The target is a bacterial thioredoxin-dependent peroxiredoxin, an enzyme that reduces peroxides.

Target sequence: MTLTLHDGKEVKLSSLQGKQVLVYFYPKDDTPGCTVQAKGLRDGWADLHGAGLEVYGVSTQDAQSHQAFIQKYELPFPLVVDADGAVARAFHVPLRNDVATRQSFLIGKDGKIKQVWLEVDPKEHAAAILAAAKS

The binder is an antibody Fv, with a heavy chain (HC) and a light chain (LC).

Starting sequences: VH: EVQLVESGGGLVQPGGSLRLSCAASGFTFSDYDMSWVRQAPGKGLEWVSVIDTEGFRIYADSVKGRFTISRHNSKNTLYLQMNSLRAEDTAVYYCARDDKGFDVWGQGTTVTVSS VL: DIVMTQSPSFLSASVGDRVTITCRASQGIGRSLAWYQQKPGKAPKLLIYAADKLESGVPSRFSGSGSGTEFTLTISSLQPEDFATYYCQQESVPDGYTFGQGTKLEIK

Backbone model:
Amino acid sequence: MTLTLHDGKEVKLSSLQGKQVLVYFYPKDDTPGCTVQAKGLRDGWADLHGAGLEVYGVSTQDAQSHQAFIQKYELPFPLVVDADGAVARAFHVPLRNDVATRQSFLIGKDGKIKQVWLEVDPKEHAAAILAAAKS
Amino acid sequence: EVQLVESGGGLVQPGGSLRLSCAASGFTFSDYDMSWVRQAPGKGLEWVSVIDTEGFRIYADSVKGRFTISRHNSKNTLYLQMNSLRAEDTAVYYCARDDKGFDVWGQGTTVTVSS
Amino acid sequence: DIVMTQSPSFLSASVGDRVTITCRASQGIGRSLAWYQQKPGKAPKLLIYAADKLESGVPSRFSGSGSGTEFTLTISSLQPEDFATYYCQQESVPDGYTFGQGTKLEIK
Repeated sequence: MTLTLHDGKEVKLSSLQGKQVLVYFYPKDDTPGCTVQAKGLRDGWADLHGAGLEVYGVSTQDAQSHQAFIQKYELPFPLVVDADGAVARAFHVPLRNDVATRQSFLIGKDGKIKQVWLEVDPKEHAAAILAAAKS
Repeated sequence: EVQLVESGGGLVQPGGSLRLSCAASGFTFSDYDMSWVRQAPGKGLEWVSVIDTEGFRIYADSVKGRFTISRHNSKNTLYLQMNSLRAEDTAVYYCARDDKGFDVWGQGTTVTVSS
Repeated sequence: DIVMTQSPSFLSASVGDRVTITCRASQGIGRSLAWYQQKPGKAPKLLIYAADKLESGVPSRFSGSGSGTEFTLTISSLQPEDFATYYCQQESVPDGYTFGQGTKLEIK
């Protein structure tokens, strides 16, 4: 599976084996819940990145929207452009009104899903991810 | 065409409660974040609370723990439950649609908290 | 919370004047700033969003500029209907949508 990032760079998910990877889906750039979630990951970045975690945020907005969101909140991780919903479909994440539901997937170093959050609390998510990454 | 209409304001004693409603029409209510903004007599605008399209809520510190924002998407209605009211809560309360800014406002409803 | 400080608090000007109102944020907000006009007894009206984008139906004599912590609203040639109070507002969450204290623009 290939992820197209906010800056046009492409990353194969298989190339991230050997690292823990968070793939988190969110409805829309720059909304209250999505912003709290992203800022939580940013504010906890030293611990998350220090634990060897790579983070990819996924939504259906375009590269310009993602770039603006990253710049506005100084997000230290990339955002994936999933305009056609292919990434969401591959993870079985529902699309509602062409936006992703808030779900997260922690992929272990072996490339296998380690933990799934089908419902995400934006305020607590960074702490939950760190705990799962260390377990 | 696009319209927001607040109701439910009135006179209440300190420590009392009121519930404000905001009826929306002319747009797809469920697609927009919604806010309450208030203005005390002779004062500036103060943002009170927002609820996003997925029900995530944020409150200004001055109302946190006392006010609850909610929405009923099938009724096109935004609500503000105000408990433990104080004299400083006296204001005109506006509901506002958030798109690229607060682009649609209601006419406001007046809340007076007085002994 | 992000504090928004407008200057001046009061401005007296004549029809035809060029008017500038400034807004300073206590921390960086990128371009997440809106400007509103409010006349007595009326709800506010959105003028500018995203620091420099003109809302539909707003006259082109209004313009916005700035990024980061410093922002400006300019009225290029003041009209009689422009005498009002003007508010800036930051749109960063989760810090809320805080407003500046307002600038009252009066006829000279």

The site centers on a target helix carrying P32, G33, T35, V36 and K39, with P27, K72, P122 and K123 nearby. Binder residues are marked HC or LC and numbered sequentially along each chain; unmarked residues are the target's. Every structure and outcome here comes from computation, and none from experiment. Each variant is compared with the template, the best design up to that point.

What does LC S92L, in CDR-L3, do to the starting design?

Prediction: The variant is superior by the score and becomes the template. The serine only grazes K72 and Y73, whereas leucine rests against both. Its larger nonpolar side chain probably suits the aromatic ring and the hydrocarbon stem of the lysine.

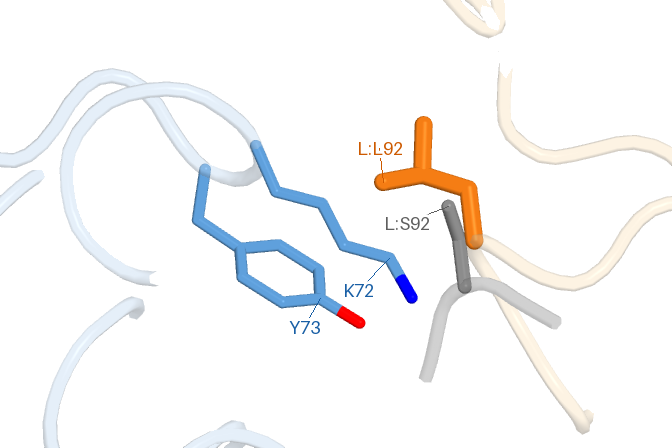
LC S92L beside K72 and Y73, with the old side chain gray, the new one orange and target residues blue. Only one of the repeated predictions is pictured each time, with dashes for its possible hydrogen bonds; some don't hold up in repeat predictions, and the text doesn't count them.

How do HC D33S, HC F56I and LC L92M fare together?

Prediction: This variant is inferior by the score, so the template stays. In CDR-H2, HC F56 spans P32, G33, V36, P122 and K123, but isoleucine keeps only G33 and P122. In CDR-H1, serine loosens the contact of HC D33 with T31 and P32, while LC M92 retains the leucine's partners. Gains elsewhere, including a salt bridge from HC E54 to R102, do not compensate. Losing the broad ring is a plausible cause, though no substitution is isolated.

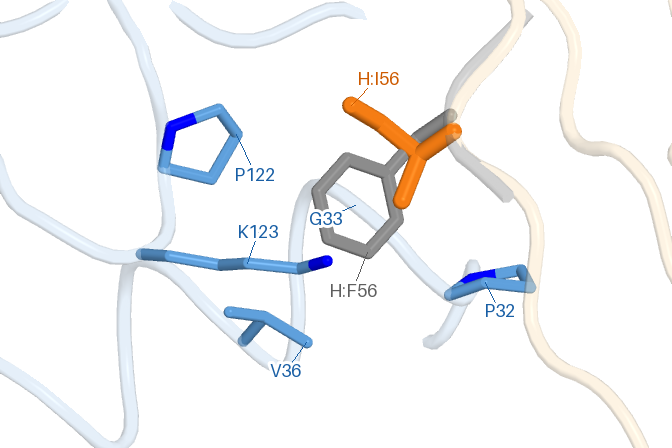
HC F56I with P32, G33, V36, P122 and K123.

What follows from HC D52Y, in CDR-H2?

Prediction: Binding is predicted to be far weaker, and the template is kept. The aspartate lies against P32 and hydrogen-bonds to the G33 backbone; with tyrosine, the antibody cannot be placed reliably. Backbone NH groups at the start of a helix often welcome a short, negatively charged acceptor, a role that tyrosine probably cannot fill.

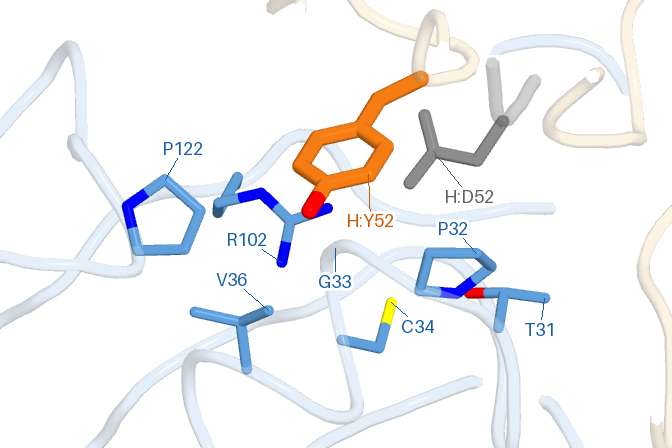
HC D52Y near T31, P32, G33, V36 and R102.

Suppose HC D52Q is paired with HC F56S. What happens?

Prediction: The pair is far inferior by the score and is dropped. No dependable binding mode emerges. Glutamine can hydrogen-bond, but it is longer than aspartate and uncharged, so it may miss G33. Serine removes the ring covering P32 and V36. Either change could be responsible.

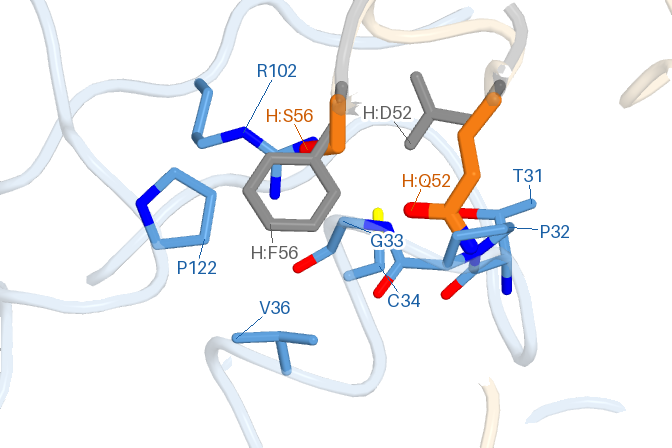
HC F56S and HC D52Q, overlaid on the template's pose, near P32, G33, V36 and P122.

What is the effect of HC E54Y, in CDR-H2?

Prediction: The score is essentially unchanged, and the template keeps its glutamate. Both side chains touch P27, and tyrosine also reaches V99. Elsewhere, LC P94 meets V36 and LC D95 forms a salt bridge with K39. These extra contacts bring no clear benefit, which suggests a tolerant position at the rim of the interface.

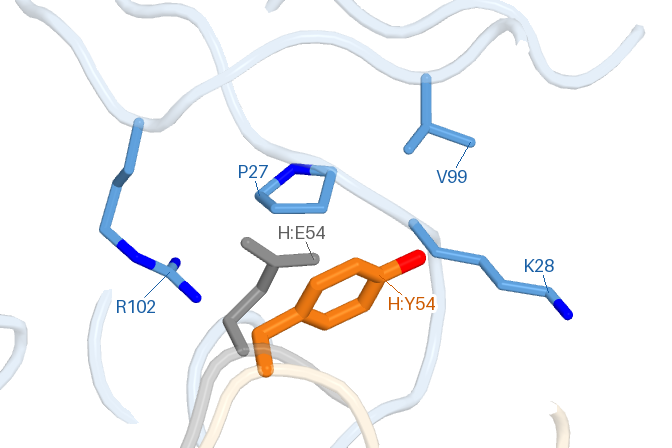
HC E54Y with P27, K28, V99 and R102.

How does the design respond to HC I58G with LC S32I?

Prediction: It is predicted to bind much more weakly, and neither substitution is kept. In the template, HC I58 presses on P32, while LC S32 in CDR-L1 only brushes K72. The variant's placement is uncertain. Glycine may leave a gap beside the proline, or isoleucine may crowd the lysine.

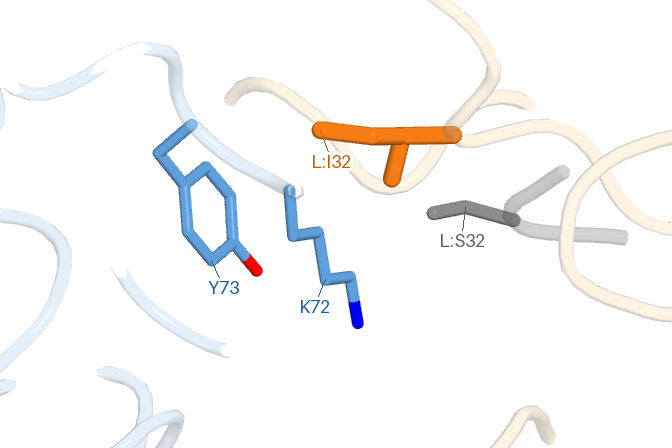
LC S32I next to K72 and Y73.

What comes of combining HC S30N and HC F56S?

Prediction: By the score the result is far inferior, leaving the template in place. Its geometry cannot be trusted. HC S30 in CDR-H1 has no lasting target contact to lose, so suspicion falls on HC F56S, which strips away a broad nonpolar surface, although the asparagine is not ruled out.

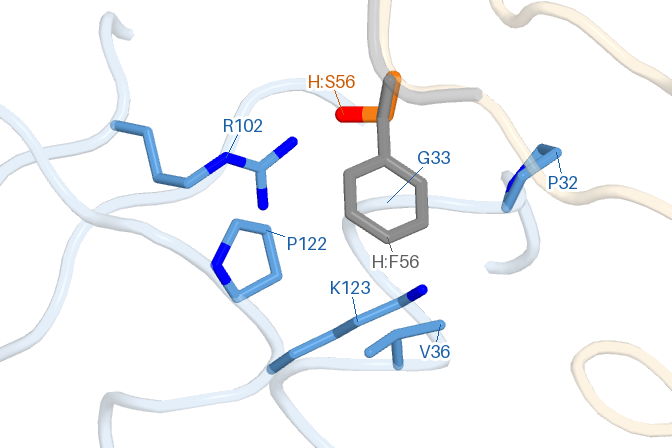
HC F56S among P32, G33, V36, P122 and K123.

Where do HC D52W and HC I58V lead?

Prediction: Much weaker binding is expected, so both are set aside. The modelled complex has no settled arrangement. Valine trims one carbon from a side chain touching P32, while tryptophan puts a large ring in place of the acceptor for G33. Given HC D52Y, the tryptophan is the likelier cause.

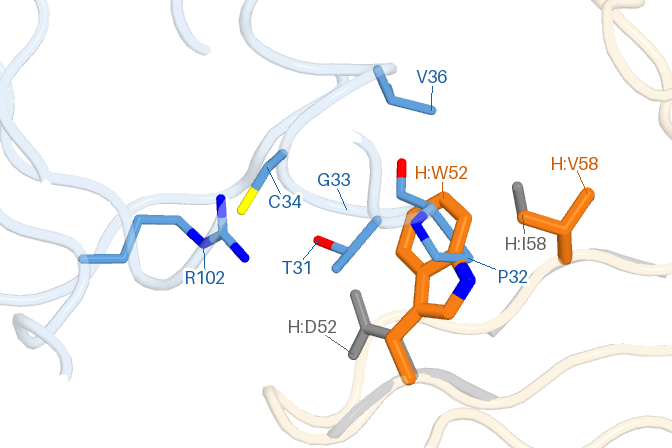
HC D52W and HC I58V, superimposed on the template's pose, around T31, P32, G33 and V36.

What is the result of HC D33E, HC F56R and LC L92N?

Prediction: The three together are far inferior by the score, and the template stands. No reliable complex is found. Glutamate lengthens a side chain already against T31 and P32, arginine brings charge to the largely nonpolar patch under HC F56, and asparagine replaces the leucine on K72 and Y73. Any of these could contribute.

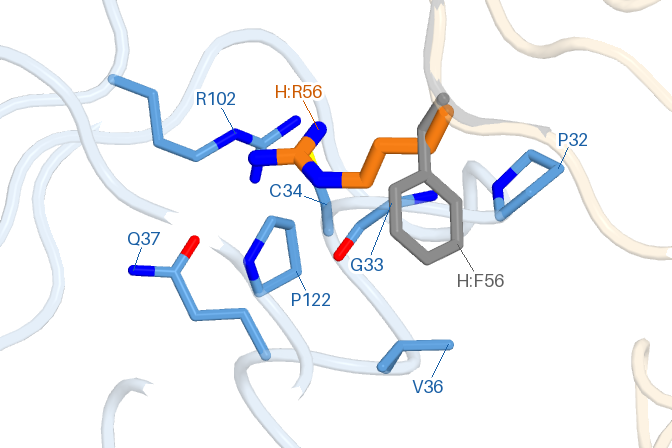
HC F56R, placed on the template's pose, near P32, G33, V36, R102 and P122.

How do LC G30K and LC P94A affect the design?

Prediction: This variant is predicted to bind more tightly and becomes the template. Neither old residue holds a steady target contact in the preceding template. In CDR-L1, LC K30 now lies along Q71 and E74 and forms a salt bridge with E74. In CDR-L3, LC A94 settles against T35 and V36. LC V93 gains contact with T35 and a backbone hydrogen bond to Y73, and LC D95 pairs with K39. Complementary charge and a loop freed from proline's constraint may both help, but their shares cannot be separated.

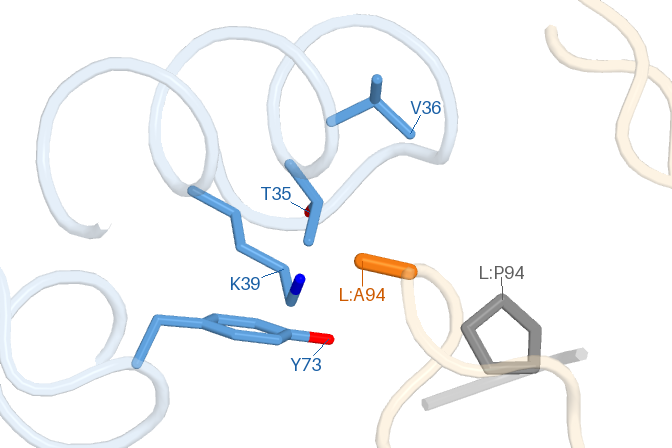
LC P94A, with the old binder laid onto the new pose, beside T35, V36, K39 and Y73.

What happens with HC D52S, HC F56G and LC A94G?

Prediction: Predicted binding is far weaker, and the template is retained. The antibody finds no convincing position. All three side chains shrink, giving up the carboxylate at G33, the ring over P32 and V36, and the methyl group against T35 and V36. The two glycines may also loosen their loops.

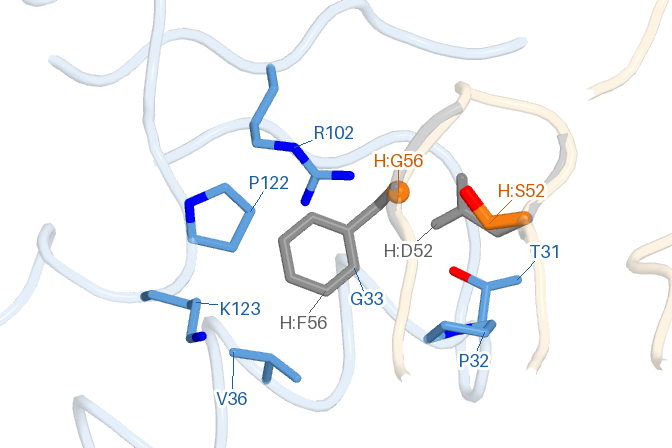
HC F56G and HC D52S, overlaid on the template's pose, with P32, G33, V36 and P122.

How does the pairing of HC D33Y and LC A94S turn out?

Prediction: It is far inferior by the score and is not carried forward. Its contacts are too uncertain to read. Tyrosine demands much more room than HC D33 beside P32, and serine adds a hydroxyl where LC A94 meets T35 and V36. Crowding or a poorly satisfied polar group could explain the result.

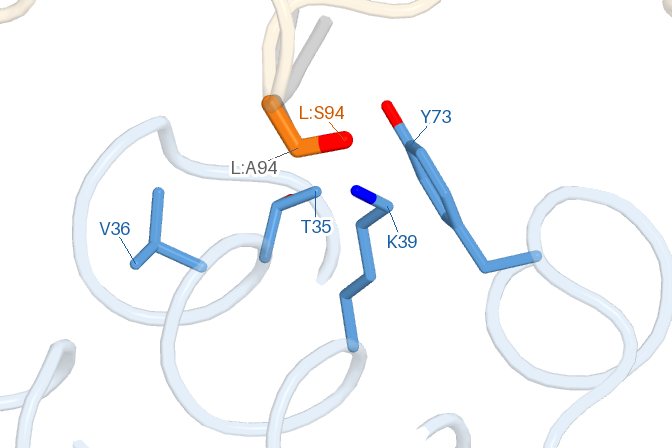
LC A94S with T35, V36, K39 and Y73.

What do HC D52F, HC E54D and LC K30Q do jointly?

Prediction: The variant is expected to bind far more weakly, so the template is unchanged. No trustworthy arrangement appears. Phenylalanine cannot hydrogen-bond to G33, aspartate shortens the side chain reaching P27, and glutamine cannot form the salt bridge with E74. The substitution at HC 52 may be enough by itself, so little can be concluded about the other two.

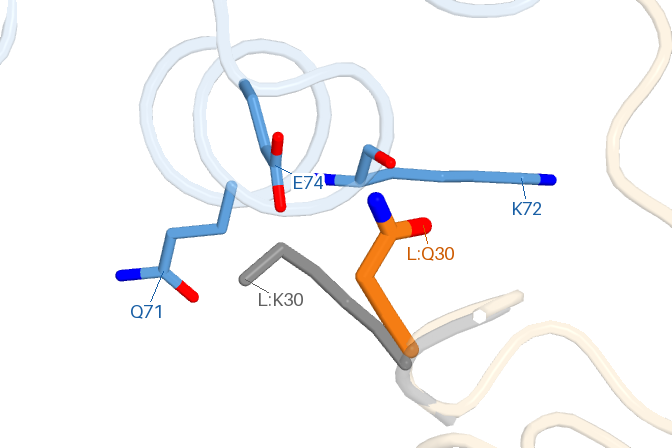
LC K30Q, superimposed on the template's pose, beside Q71, K72 and E74.

What does LC V93W, in CDR-L3, bring?

Prediction: Tryptophan is inferior by the score, and valine stays. LC V93 fits against P32 and T35, with its backbone hydrogen-bonded to Y73; tryptophan merely skims K39. LC K30 also loses Q71, LC A94 loses V36, and the salt bridge from LC D95 to K39 disappears. The ring seems too large for this spot and probably disturbs the neighboring contacts.

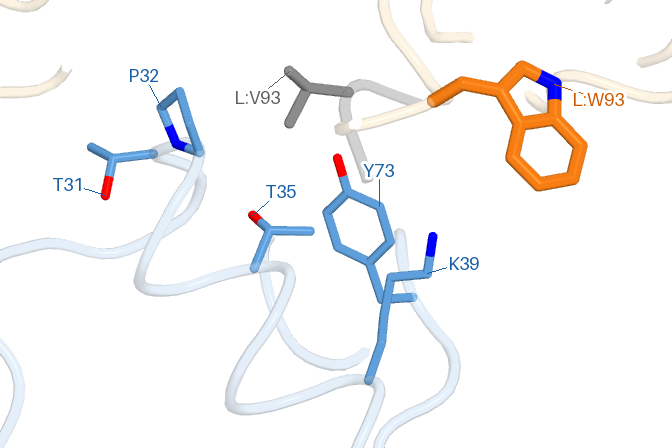
LC V93W with T31, P32, T35, K39 and Y73.

How do HC Y32S, HC D33S and HC T53A fare as a set?

Prediction: Tighter binding is predicted, and this variant becomes the template. The contacts do not explain the gain. HC 32 in CDR-H1 and HC 53 in CDR-H2 have no steady target partner before or after. HC S33 only grazes T31 and P32, where aspartate rested on P32, and LC A94 loses T35 and V36. HC D33S also appears in the earlier, inferior variant with HC F56I and LC L92M, so its own effect remains unknown.

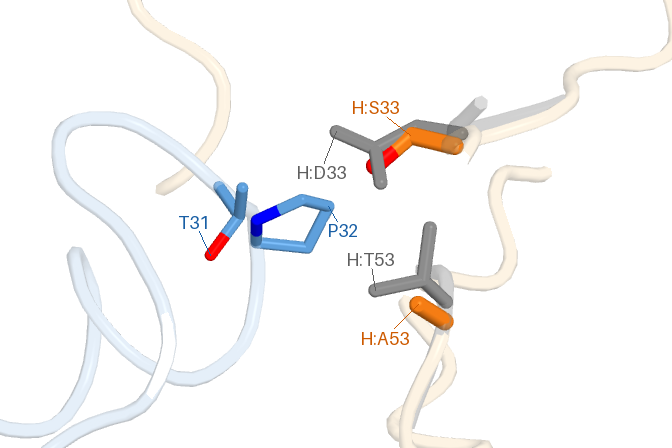
HC D33S and HC T53A with T31 and P32.

What is the outcome of HC S33Y with LC L92K?

Prediction: The score marks it as far inferior, and the template holds. Tyrosine lies against T31 and P32 and hydrogen-bonds to the D30 backbone, while LC A94 picks up T35 and Y73. LC K92 keeps Y73 but loses K72, perhaps through repulsion of like charges. Yet both variants with tyrosine at HC 33 fare badly, so the ring may carry a cost despite its contacts.

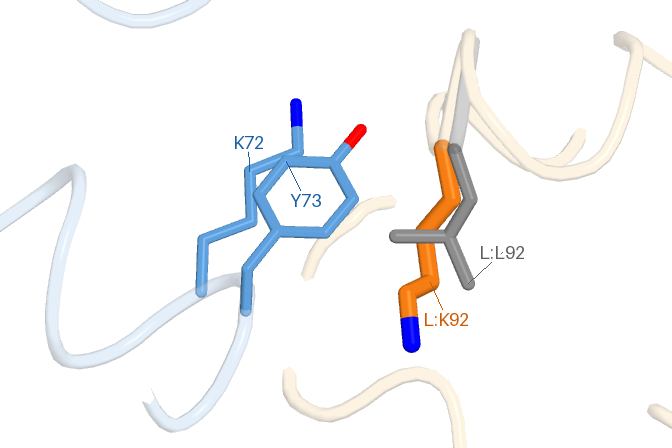
LC L92K beside K72 and Y73.

What results from HC D52F, HC F56W and LC L92W?

Prediction: Far weaker binding is predicted, and none of the three is adopted. The complex cannot be modelled with confidence. The acceptor for G33 is removed, and larger rings replace HC F56 over P32 and V36 and LC L92 against K72 and Y73. The result matches every other replacement of HC D52, leaving the tryptophans' effects unresolved.

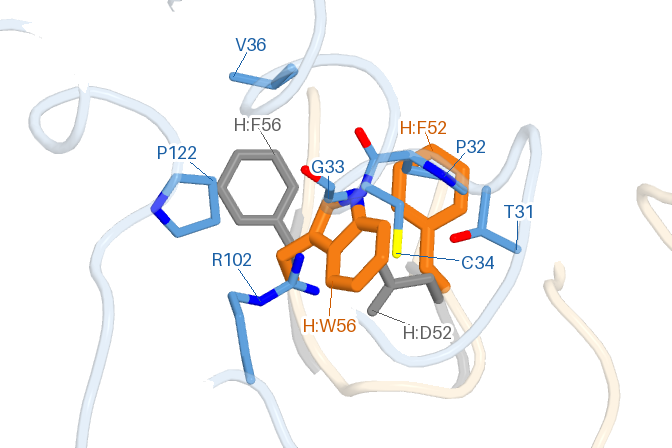
HC F56W and HC D52F, overlaid on the template's pose, near P32, G33, V36 and P122.

The best design overall carries HC Y32S, HC D33S, HC T53A, LC G30K, LC S92L and LC P94A. It is far superior to the start by the score, and its interface is predicted with confidence.

Final sequences: VH: EVQLVESGGGLVQPGGSLRLSCAASGFTFSDSSMSWVRQAPGKGLEWVSVIDAEGFRIYADSVKGRFTISRHNSKNTLYLQMNSLRAEDTAVYYCARDDKGFDVWGQGTTVTVSS VL: DIVMTQSPSFLSASVGDRVTITCRASQGIKRSLAWYQQKPGKAPKLLIYAADKLESGVPSRFSGSGSGTEFTLTISSLQPEDFATYYCQQELVADGYTFGQGTKLEIK

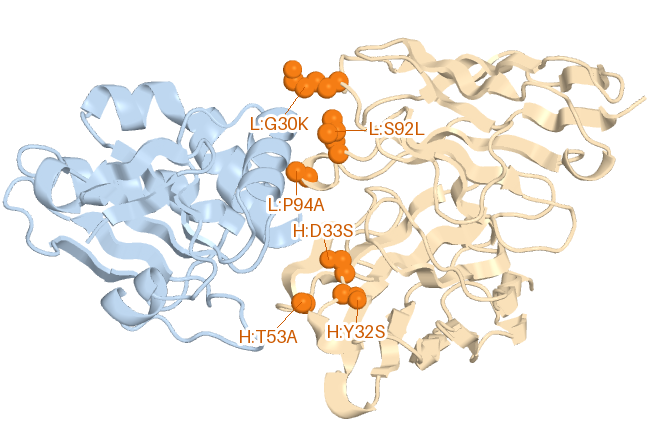
The whole final complex, with the target pale blue, the binder pale orange and side chains that differ from the start as orange spheres.

Against this target, the predictions favor nonpolar cover around P32 from HC V50, HC F56, HC I58 and LC V93, with the phenylalanine extending to G33, V36 and P122. They favor aspartate at HC 52, bonded to the G33 backbone: every variant replacing it fares far worse, although only tyrosine is tried alone. HC E54 touches P27 and pairs with R96 in the final model, but its position also tolerates tyrosine.

On the light chain, they favor leucine at LC 92 against K72 and Y73, and compact valine at LC 93, with backbone hydrogen bonds from LC E91 to K72 and LC V93 to Y73. Lysine at LC 30, facing E74, and alanine at LC 94, finally against K39, are supported as a pair. Small side chains at HC 32, HC 33 and HC 53 are supported only as a set.

The predictions argue against replacing HC D52 or putting tryptophan at LC 93. On evidence from combined substitutions, they also discourage giving up HC F56, placing tyrosine at HC 33, or introducing a polar or charged side chain in place of LC L92.